Client: The target is an HTH domain-containing protein from Eubacterium, possibly a single domain of it, and the binder is an antibody Fv.

Target: MSRYNKIHRILDIFYMGLNDKYFSTQELSYKYNVSKKTVSRDINEIRSFLSEYRDIIGNAEIVYDRKKQKYHMVYYDYSVQSHSSTCDE

Starting design: VH: EVQLVESGGSVVQPGRALRLSCAASGITIINFQMYWVRQAPGKGLEWLGYITLFISNTYYADSVKGRFTISRDNSKNTLYLQMNSLRIEDTAVYYCAKAVKTRSSSSTILTVWGQGTTVTVSS VL: QSVLTQPRSVSGSPGQSVTISCTGTSSVNLGDNAVSWYQQHPGKAPKFMIYDDSKRPSGVPDRFSGSKSGNTASLIISGLQAEDEADYYCSSLDSSSRFVFGGGTQLTVL

The predicted pose of the binder on its target:
């Protein structure tokens, strides 16, 4: 149970994103034995980290894919229209 | 300007090994997924594999798995393709490419391509 | 064999419009995955033309457009010009999230 403290969960989610994996709050809630709201907060902390350190880490974000109903990591640059203020969160 | 330049293509006999290089400028390749794609003479494009950003996990097409290895040297900003046990059907132009994914995309986009390097496998 | 089905060739006259189709197979569901399109002139590297089914990167003429309906994506080239004569490839992800190309379509401008 304690194996999935907040630090471990955040690192695990970040690692999944870097490995091109899709994940949902339901799947992670079950995996970590925490509420979906807790998982959403964990994801939002990673989103904040990626946003704050964009100049060092690059243009990586965790976004929600509505068709798959899952989150995944994306990464882009000036060659595509990807710097959007979307309402998808 | 982002540029990718492949090198190391040559004429080799079947069963031999060859290493291709892809030197990048204008980007830091650790920040992107980097792809290898080939095109046999008169044929279409064939995805071979890629390396993930940061943590350098690699994934391969079934046609080359176990024979080809993708790596990168971040200090040289260079991507590599090690090709072992080459076969006549590996004859192709080999391209490296930089990938991105957008917020609204569930697919990978190969936005920058090198001009390719030619590998000919013949006896 | 390609897991994305494209016609082998299409043709059109200057000023006309042509459509190049790309249809998913049993292992590729284009309803779930975005489609990109690449143009390749003989002896040259491919150039990406359309992403996210219908978006155009900077520098690609607006006579190139894309759409997708169900399991079929389309590249539409209006106002055909001689320089549009090239091979065109669609791409997407398969059911295992692996990158795949269509077999390619040769466009001839007559």
């Amino acid at each position: 149970m304690s194996r999935y403290n907040k630090i471990h969960r955040i690192l695990d989610i970040f690692y999944m994103g870097l490995n091109d994996k899709y994940f949902s709050t339901q799947e992670l809630s079950y995996k970590y034995n925490v509420s979906k709201k807790t998982v959403s907060r964990d994801i939002n902390e990673i989103r904040s980290f990626l946003s704050e350190y964009r100049d060092i880490i690059g243009n990586a974000e965790i976004v929600y894919d509505r068709k798959k109903q899952k989150y995944h990591m994306v990464y882009y640059d000036y060659s595509v229209q990807s710097h959007s203020s979307t309402c998808d969160e | 300007e982002v540029q990718l330049v492949e090198s190391g293509g040559s004429v080799v006999q079947p069963g031999r090994a060859l290493r291709l290089s892809c030197a990048a400028s204008g980007i830091t390749i650790i920040n992107f997924q980097m792809y290898w794609v080939r095109q046999a003479p008169g044929k279409g494009l064939e995805w071979l594999g890629y390396i993930t950003l940061f943590i350098s996990n690699t994934y391969y097409a079934d046609s080359v798995k176990g024979r080809f290895t993708i790596s990168r040297d971040n200090s040289k900003n260079t991507l590599y393709l090690q090709m072992n046990s080459l076969r006549i059907e590996d004859t192709a132009v080999y391209y490296c490419a930089k990938a991105v994914k957008t917020r609204s995309s569930s697919s990978t986009i190969l936005t920058v391509w090198g001009q390719g390097t030619t590998v000919t496998v013949s006896s | 064999q390609s897991v994305l089905t494209q016609p082998r060739s299409v043709s059109g006259s200057p000023g006309q419009s042509v459509t190049i189709s790309c249809t998913g197979t049993s292992s590729v569901n284009l309803g779930d995955n975005a489609v990109s399109w690449y143009q390749q002139h003989p002896g040259k590297a491919p150039k990406f033309m359309i992403y996210d089914d219908s978006k155009r990167p900077s520098g690609v003429p607006d006579r190139f457009s894309g759409s997708k309906s169900g399991n079929t994506a389309s590249l539409i080239i209006s106002g055909l010009q001689a320089e549009d004569e090239a091979d065109y490839y669609c791409s997407s992800l398969d059911s295992s999230s692996r990158f795949v190309f269509g077999g390619g379509t040769q466009l001839t401008v007559l």

How does the design sit?

Consultant: All the structures and outcomes here are computed, and none comes from an assay. Numbering runs sequentially along each chain. Heavy CDR-H2 lies against the target's helical Y15, L18, N19 and I57. Heavy Q33 hydrogen-bonds to target D20 and Y75, while CDR-H3 pairs with the backbone of Y75 and forms salt bridges to D20, E61 and D77. The light chain meets the target loops around K68 and V80.

Client: What does light D32W do?

Consultant: This CDR-L1 aspartate only grazes target K68. With tryptophan, predicted affinity is higher, and the candidate becomes the parent, the design that further mutations build on. W32 packs against target K67 and K68, and its backbone hydrogen-bonds to K68. The broad ring probably suits the lysines' long hydrocarbon stems.

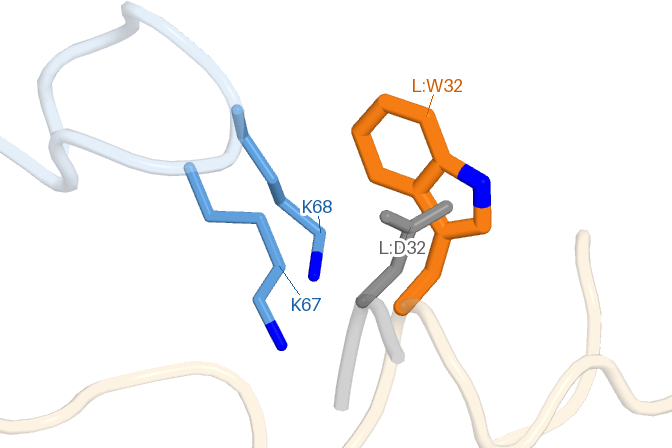
Light D32W beside target K67 and K68, with the old side chain gray, the new one orange and target residues blue. Only one of the repeated predictions is pictured each time, with dashes for its possible hydrogen bonds; some don't hold up in repeat predictions, and the text doesn't count them.

Client: And light P57T?

Consultant: The proline, in CDR-L2, brushes target S79. The mutation is computed to be unfavorable, so the parent stays. Threonine scarcely reaches target V80, while heavy V100 and T102 lose their packing on V80, and heavy R103 its packing on target S82. Proline's rigidity may help keep this region aligned.

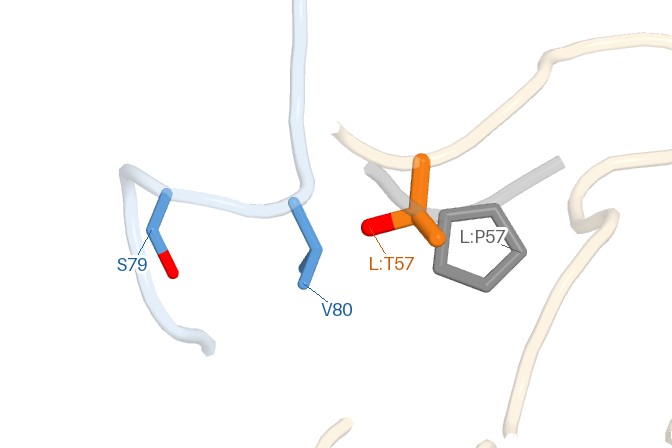
Light P57T near target S79 and V80.

Client: What about heavy R103Q?

Consultant: This CDR-H3 arginine forms a salt bridge with target E61 and lies against V63, S82, H83 and S84. The predicted effect is negative, and arginine stays. Glutamine hydrogen-bonds to E61 and packs on target Y76, but heavy V100 shifts from target Y76 and V80 to D77. Both charge and reach seem to matter here.

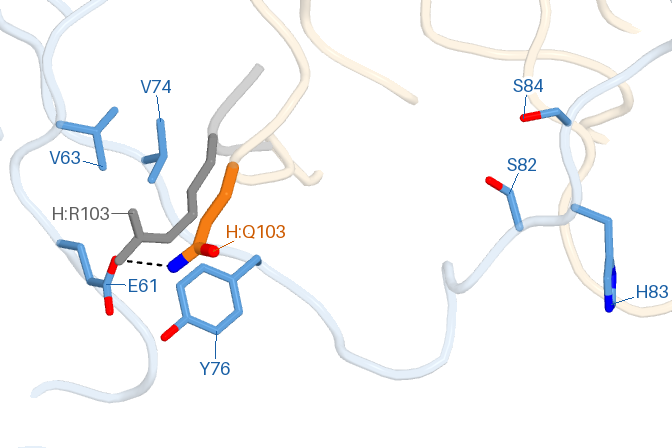
Heavy R103Q with target E61, V63, Y76 and S82 to S84.

Client: How does heavy Q33R fare?

Consultant: The CDR-H1 glutamine hydrogen-bonds to target D20 and Y75 and rests against the tyrosine. Replacing it is predicted to be severely damaging, and the candidate is dropped. No reliable binding arrangement emerges, so contacts cannot explain the result.

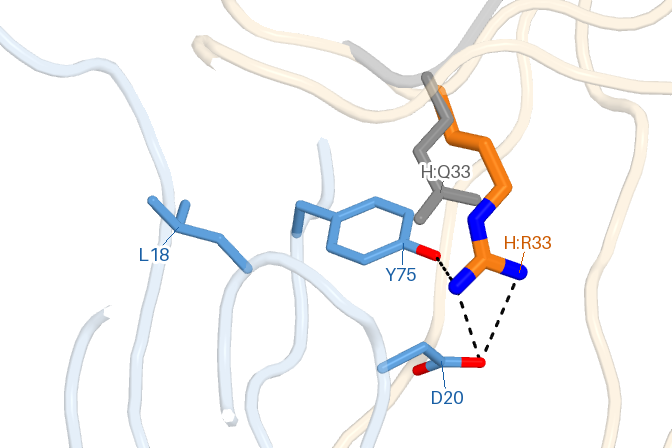
Heavy Q33R near target L18, D20 and Y75.

Client: What happens with heavy N31Q?

Consultant: This CDR-H1 asparagine skims target I56, I57, G58 and Y75. Glutamine is predicted to be advantageous and is carried forward. It hydrogen-bonds to the backbone of I56 and packs against I57 and G58. The extra methylene likely brings the amide within reach of this helix end.

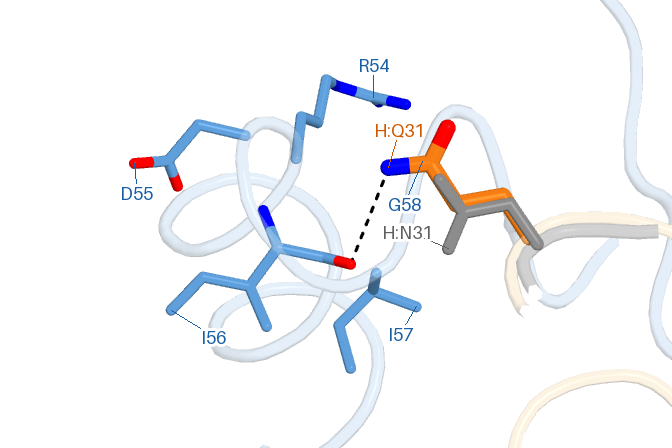
Heavy N31Q beside target R54 to G58.

Client: And heavy Y59R?

Consultant: The CDR-H2 tyrosine hydrogen-bonds to target N19. The mutation is predicted to be tolerated, without a clear gain, so the parent is unchanged. Arginine makes no lasting target contact, which suggests that this bond is dispensable.

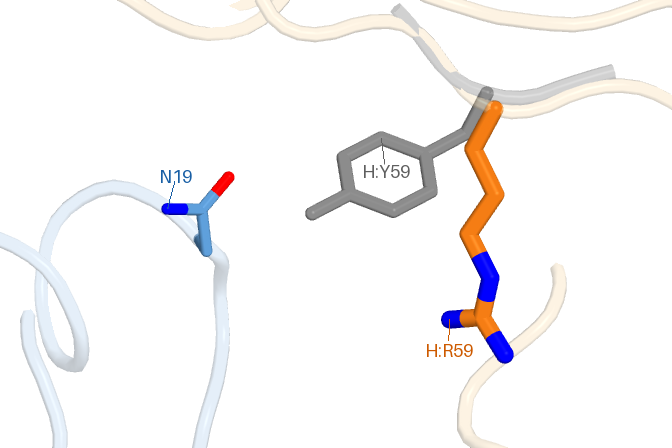
Heavy Y59R near target N19.

Client: What of light L93Y?

Consultant: This CDR-L3 leucine has no persistent contact with the target. Predicted affinity is lower, and leucine stays. Tyrosine makes no lasting contact either, and light N33 loses its hydrogen bond to target K68. Any effect is probably indirect.

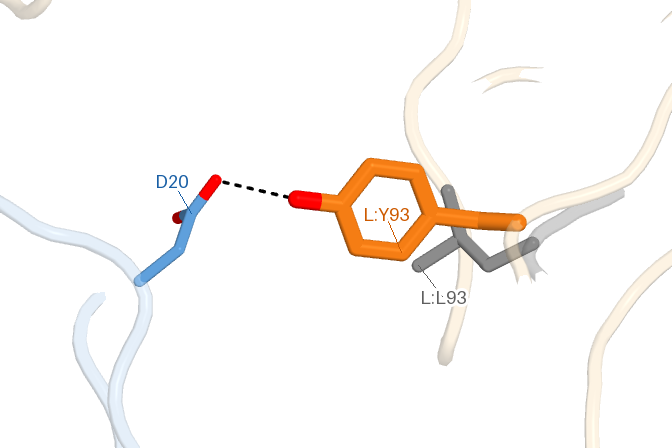
Light L93Y with target D20.

Client: How about heavy L53A?

Consultant: The leucine, in CDR-H2, packs against target L18 and Y75. Alanine is computed to be strongly unfavorable and is not kept. It touches Y75 but no longer L18, while heavy Q33 loses Y75 and heavy F32 loses target D77. Leucine likely fills a hydrophobic space that also steadies its neighbors.

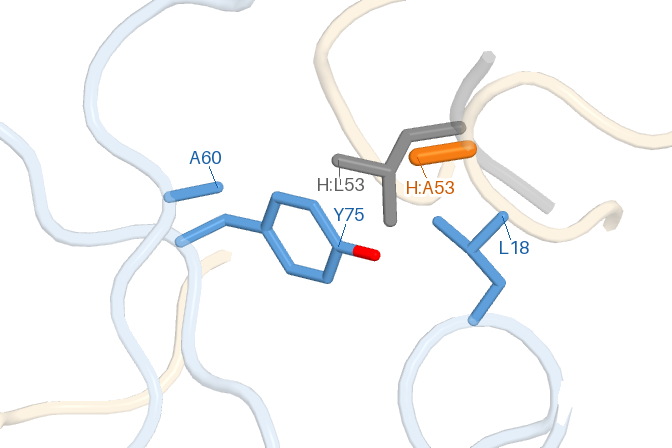
Heavy L53A with target L18, A60 and Y75.

Client: And heavy L53Y?

Consultant: This replaces the same leucine between target L18 and Y75. Predicted affinity is much lower, so leucine remains. Tyrosine keeps both partners and adds target M73, and the light chain picks up target S82 and H83. However, heavy V100 loses target Y76 and V80, and heavy K101 stops packing on Y75. The larger ring may push CDR-H3 out of position.

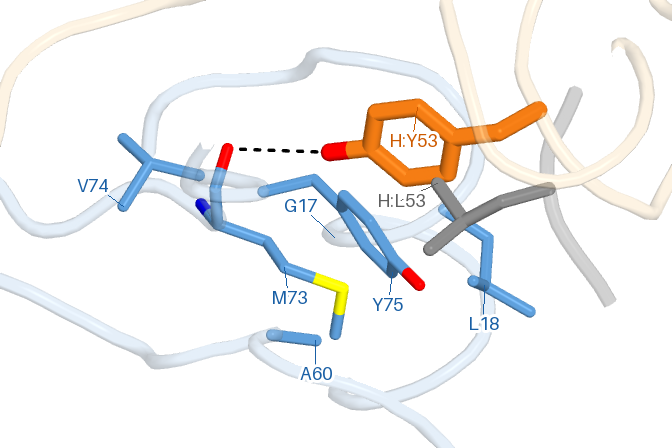
Heavy L53Y among target L18, M73, V74 and Y75.

Client: What does heavy K101R do?

Consultant: This CDR-H3 lysine forms a salt bridge with target D20, packs on V74 and Y75, and pairs backbone to backbone with Y75. The predicted effect is neutral, and the parent keeps lysine. Arginine preserves all of this and also touches target H72, so either long, positive side chain appears to serve.

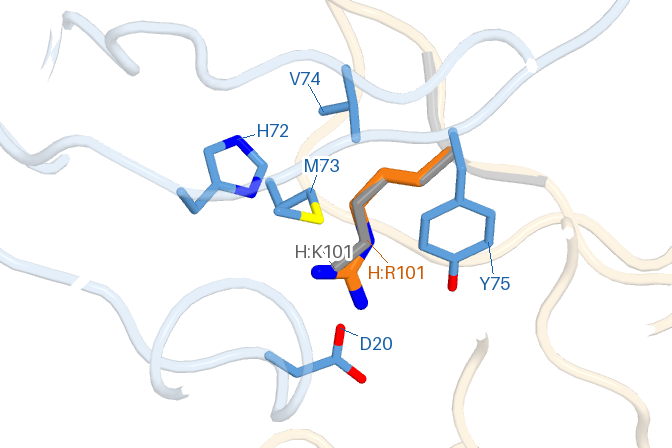
Heavy K101R with target D20 and H72 to Y75.

Client: And heavy A99R?

Consultant: The alanine, also in CDR-H3, makes only glancing contact with target Y75. The mutation is predicted to be damaging and is set aside. Arginine gains a salt bridge to target D20, but heavy Y50 loses its bond to D20, heavy R103 its bridge to target E61, and light W32 its backbone bond to target K68. Fitting it in probably disturbs more than the new bridge repays.

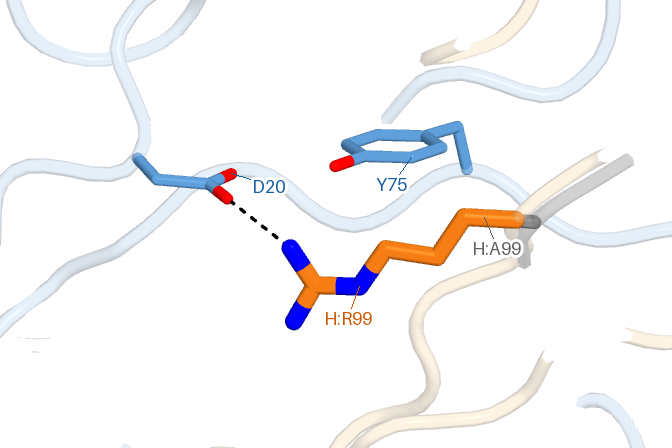
Heavy A99R near target D20 and Y75.

Client: What about heavy L53R?

Consultant: Again the starting point is leucine against target L18 and Y75. Arginine is computed to be unfavorable, and the parent stands. It keeps Y75 and hydrogen-bonds to the backbone of target I57, but leaves L18. The bonds from heavy Y50 to target D20 and from light W32 to target K68 also disappear. Taken together, the substitutions suggest that this spot needs a medium-sized hydrophobic residue.

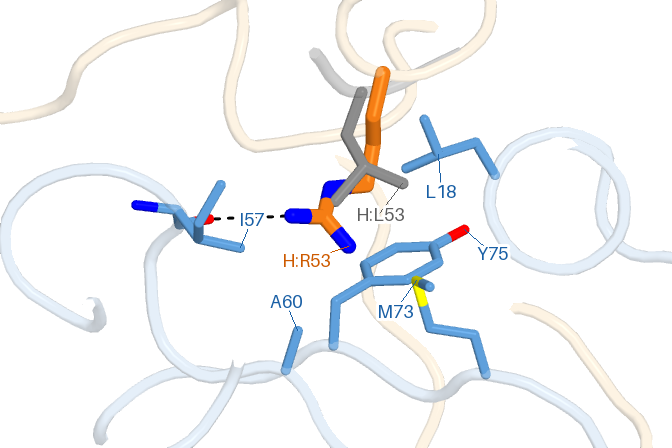
Heavy L53R with target L18, I57 and Y75.

Client: What happens with heavy F54H/T108D?

Consultant: F54, in CDR-H2, packs against target L18 and I57, while T108, in CDR-H3, has no regular target contact. Together their predicted effect is positive, and this candidate becomes the parent. H54 keeps the packing and adds a hydrogen bond to the I57 backbone. D108 hydrogen-bonds to target Y75, although it sits near the like charge of D20. Heavy Q33 now packs on D20, and heavy T52 and I55 on target N19. The new bonds plausibly help, but neither mutation can be credited alone.

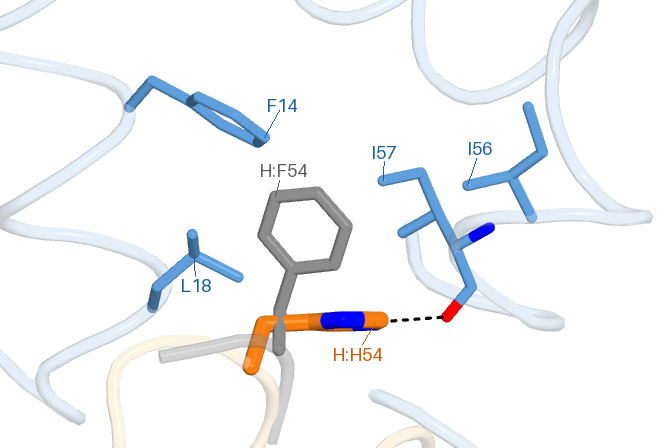
Heavy F54H with target F14, L18, I56 and I57.

Client: How does heavy Q33R fare on this parent?

Consultant: Here the glutamine packs against target D20 and Y75 and hydrogen-bonds to Y75. Predicted affinity is lower, so glutamine stays. This time arginine does settle against both residues, with a salt bridge to D20. But the Y75 bond goes, as do heavy Y50's bond to D20 and the packing of heavy T52 and I55 on target N19. Arginine may be too bulky for this site.

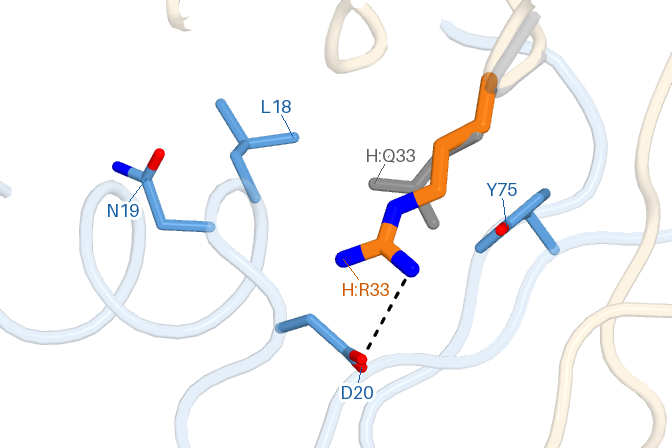
Heavy Q33R with target L18, N19, D20 and Y75.

Client: And light L93Y on this parent?

Consultant: The leucine still makes no lasting target contact. Tyrosine is now predicted to be tolerated, with no clear benefit, and is not adopted. It just brushes target D20. The contacts do not explain why the two parents respond differently.

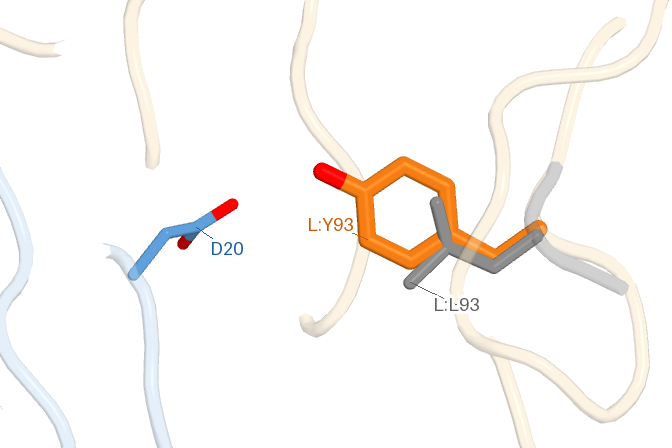
Light L93Y near target D20.

Client: What about heavy T52L/Y59N?

Consultant: Both CDR-H2 residues meet target N19, T52 by packing and Y59 by a hydrogen bond. The pair is computed to be highly unfavorable and is discarded. The model finds no dependable way to dock it. Since heavy Y59R loses the same bond with little effect, T52L is a suspect, but this pair cannot establish that.

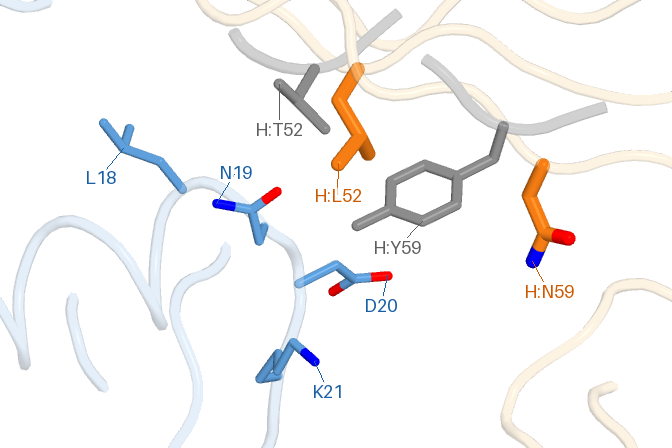
Heavy T52L/Y59N near target L18, N19, D20 and K21.

Client: And heavy Q33R/T52L?

Consultant: Q33 contacts target D20 and Y75, and T52 rests on target N19. The predicted effect is strongly negative, so the parent stays. R33 forms a salt bridge with D20 and bonds to Y75, and L52 packs on N19. Yet heavy Y50 loses its D20 bond, and heavy I55 and N57 stop packing on N19. The drop exceeds that for Q33R alone on this parent, suggesting that leucine adds crowding, at least in this combination.

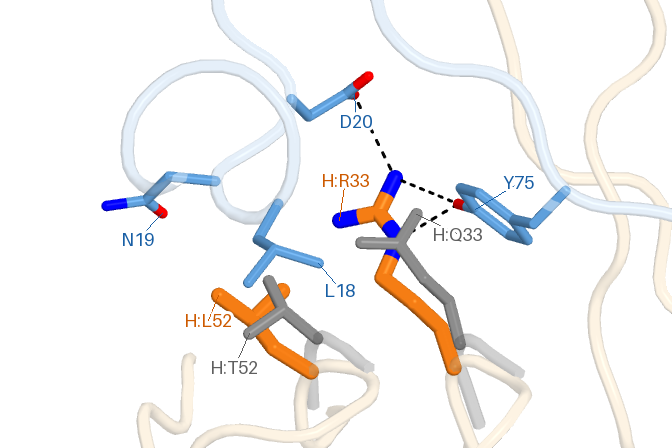
Heavy Q33R/T52L with target L18, N19, D20 and Y75.

Client: Which design comes out best overall?

Consultant: The one carrying light D32W and heavy N31Q/F54H/T108D. Its predicted affinity is much higher than the starting design's, and its interface is modelled with confidence.

Final design: VH: EVQLVESGGSVVQPGRALRLSCAASGITIIQFQMYWVRQAPGKGLEWLGYITLHISNTYYADSVKGRFTISRDNSKNTLYLQMNSLRIEDTAVYYCAKAVKTRSSSSDILTVWGQGTTVTVSS VL: QSVLTQPRSVSGSPGQSVTISCTGTSSVNLGWNAVSWYQQHPGKAPKFMIYDDSKRPSGVPDRFSGSKSGNTASLIISGLQAEDEADYYCSSLDSSSRFVFGGGTQLTVL

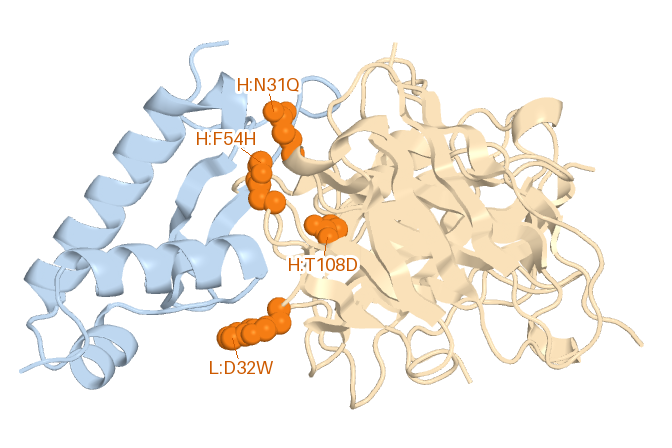
The whole final complex, with the target pale blue, the binder pale orange and side chains that differ from the start as orange spheres.

Client: So what does this target want from a binder?

Consultant: The predictions favor a closely fitted heavy-chain core around target L18, N19, D20 and Y75. That means leucine at heavy 53, glutamine at 33, small residues at 52 and 99, and Y50 bonded to D20. They favor lysine or arginine at heavy 101 for target D20, and arginine at heavy 103 for target E61.

At the edges, they favor a broad aromatic at light 32 against target K67 and K68, and glutamine at heavy 31 reaching the target's I56 backbone. Heavy H54 and D108 are favored as a pair, bonding to the target's I57 backbone and Y75. Heavy 59 looks more permissive.

They argue against shrinking, enlarging or charging heavy 53, replacing light P57 with threonine, and adding arginine at heavy 33 or 99. Around target D20, a new salt bridge repeatedly comes with the loss of contacts already in place.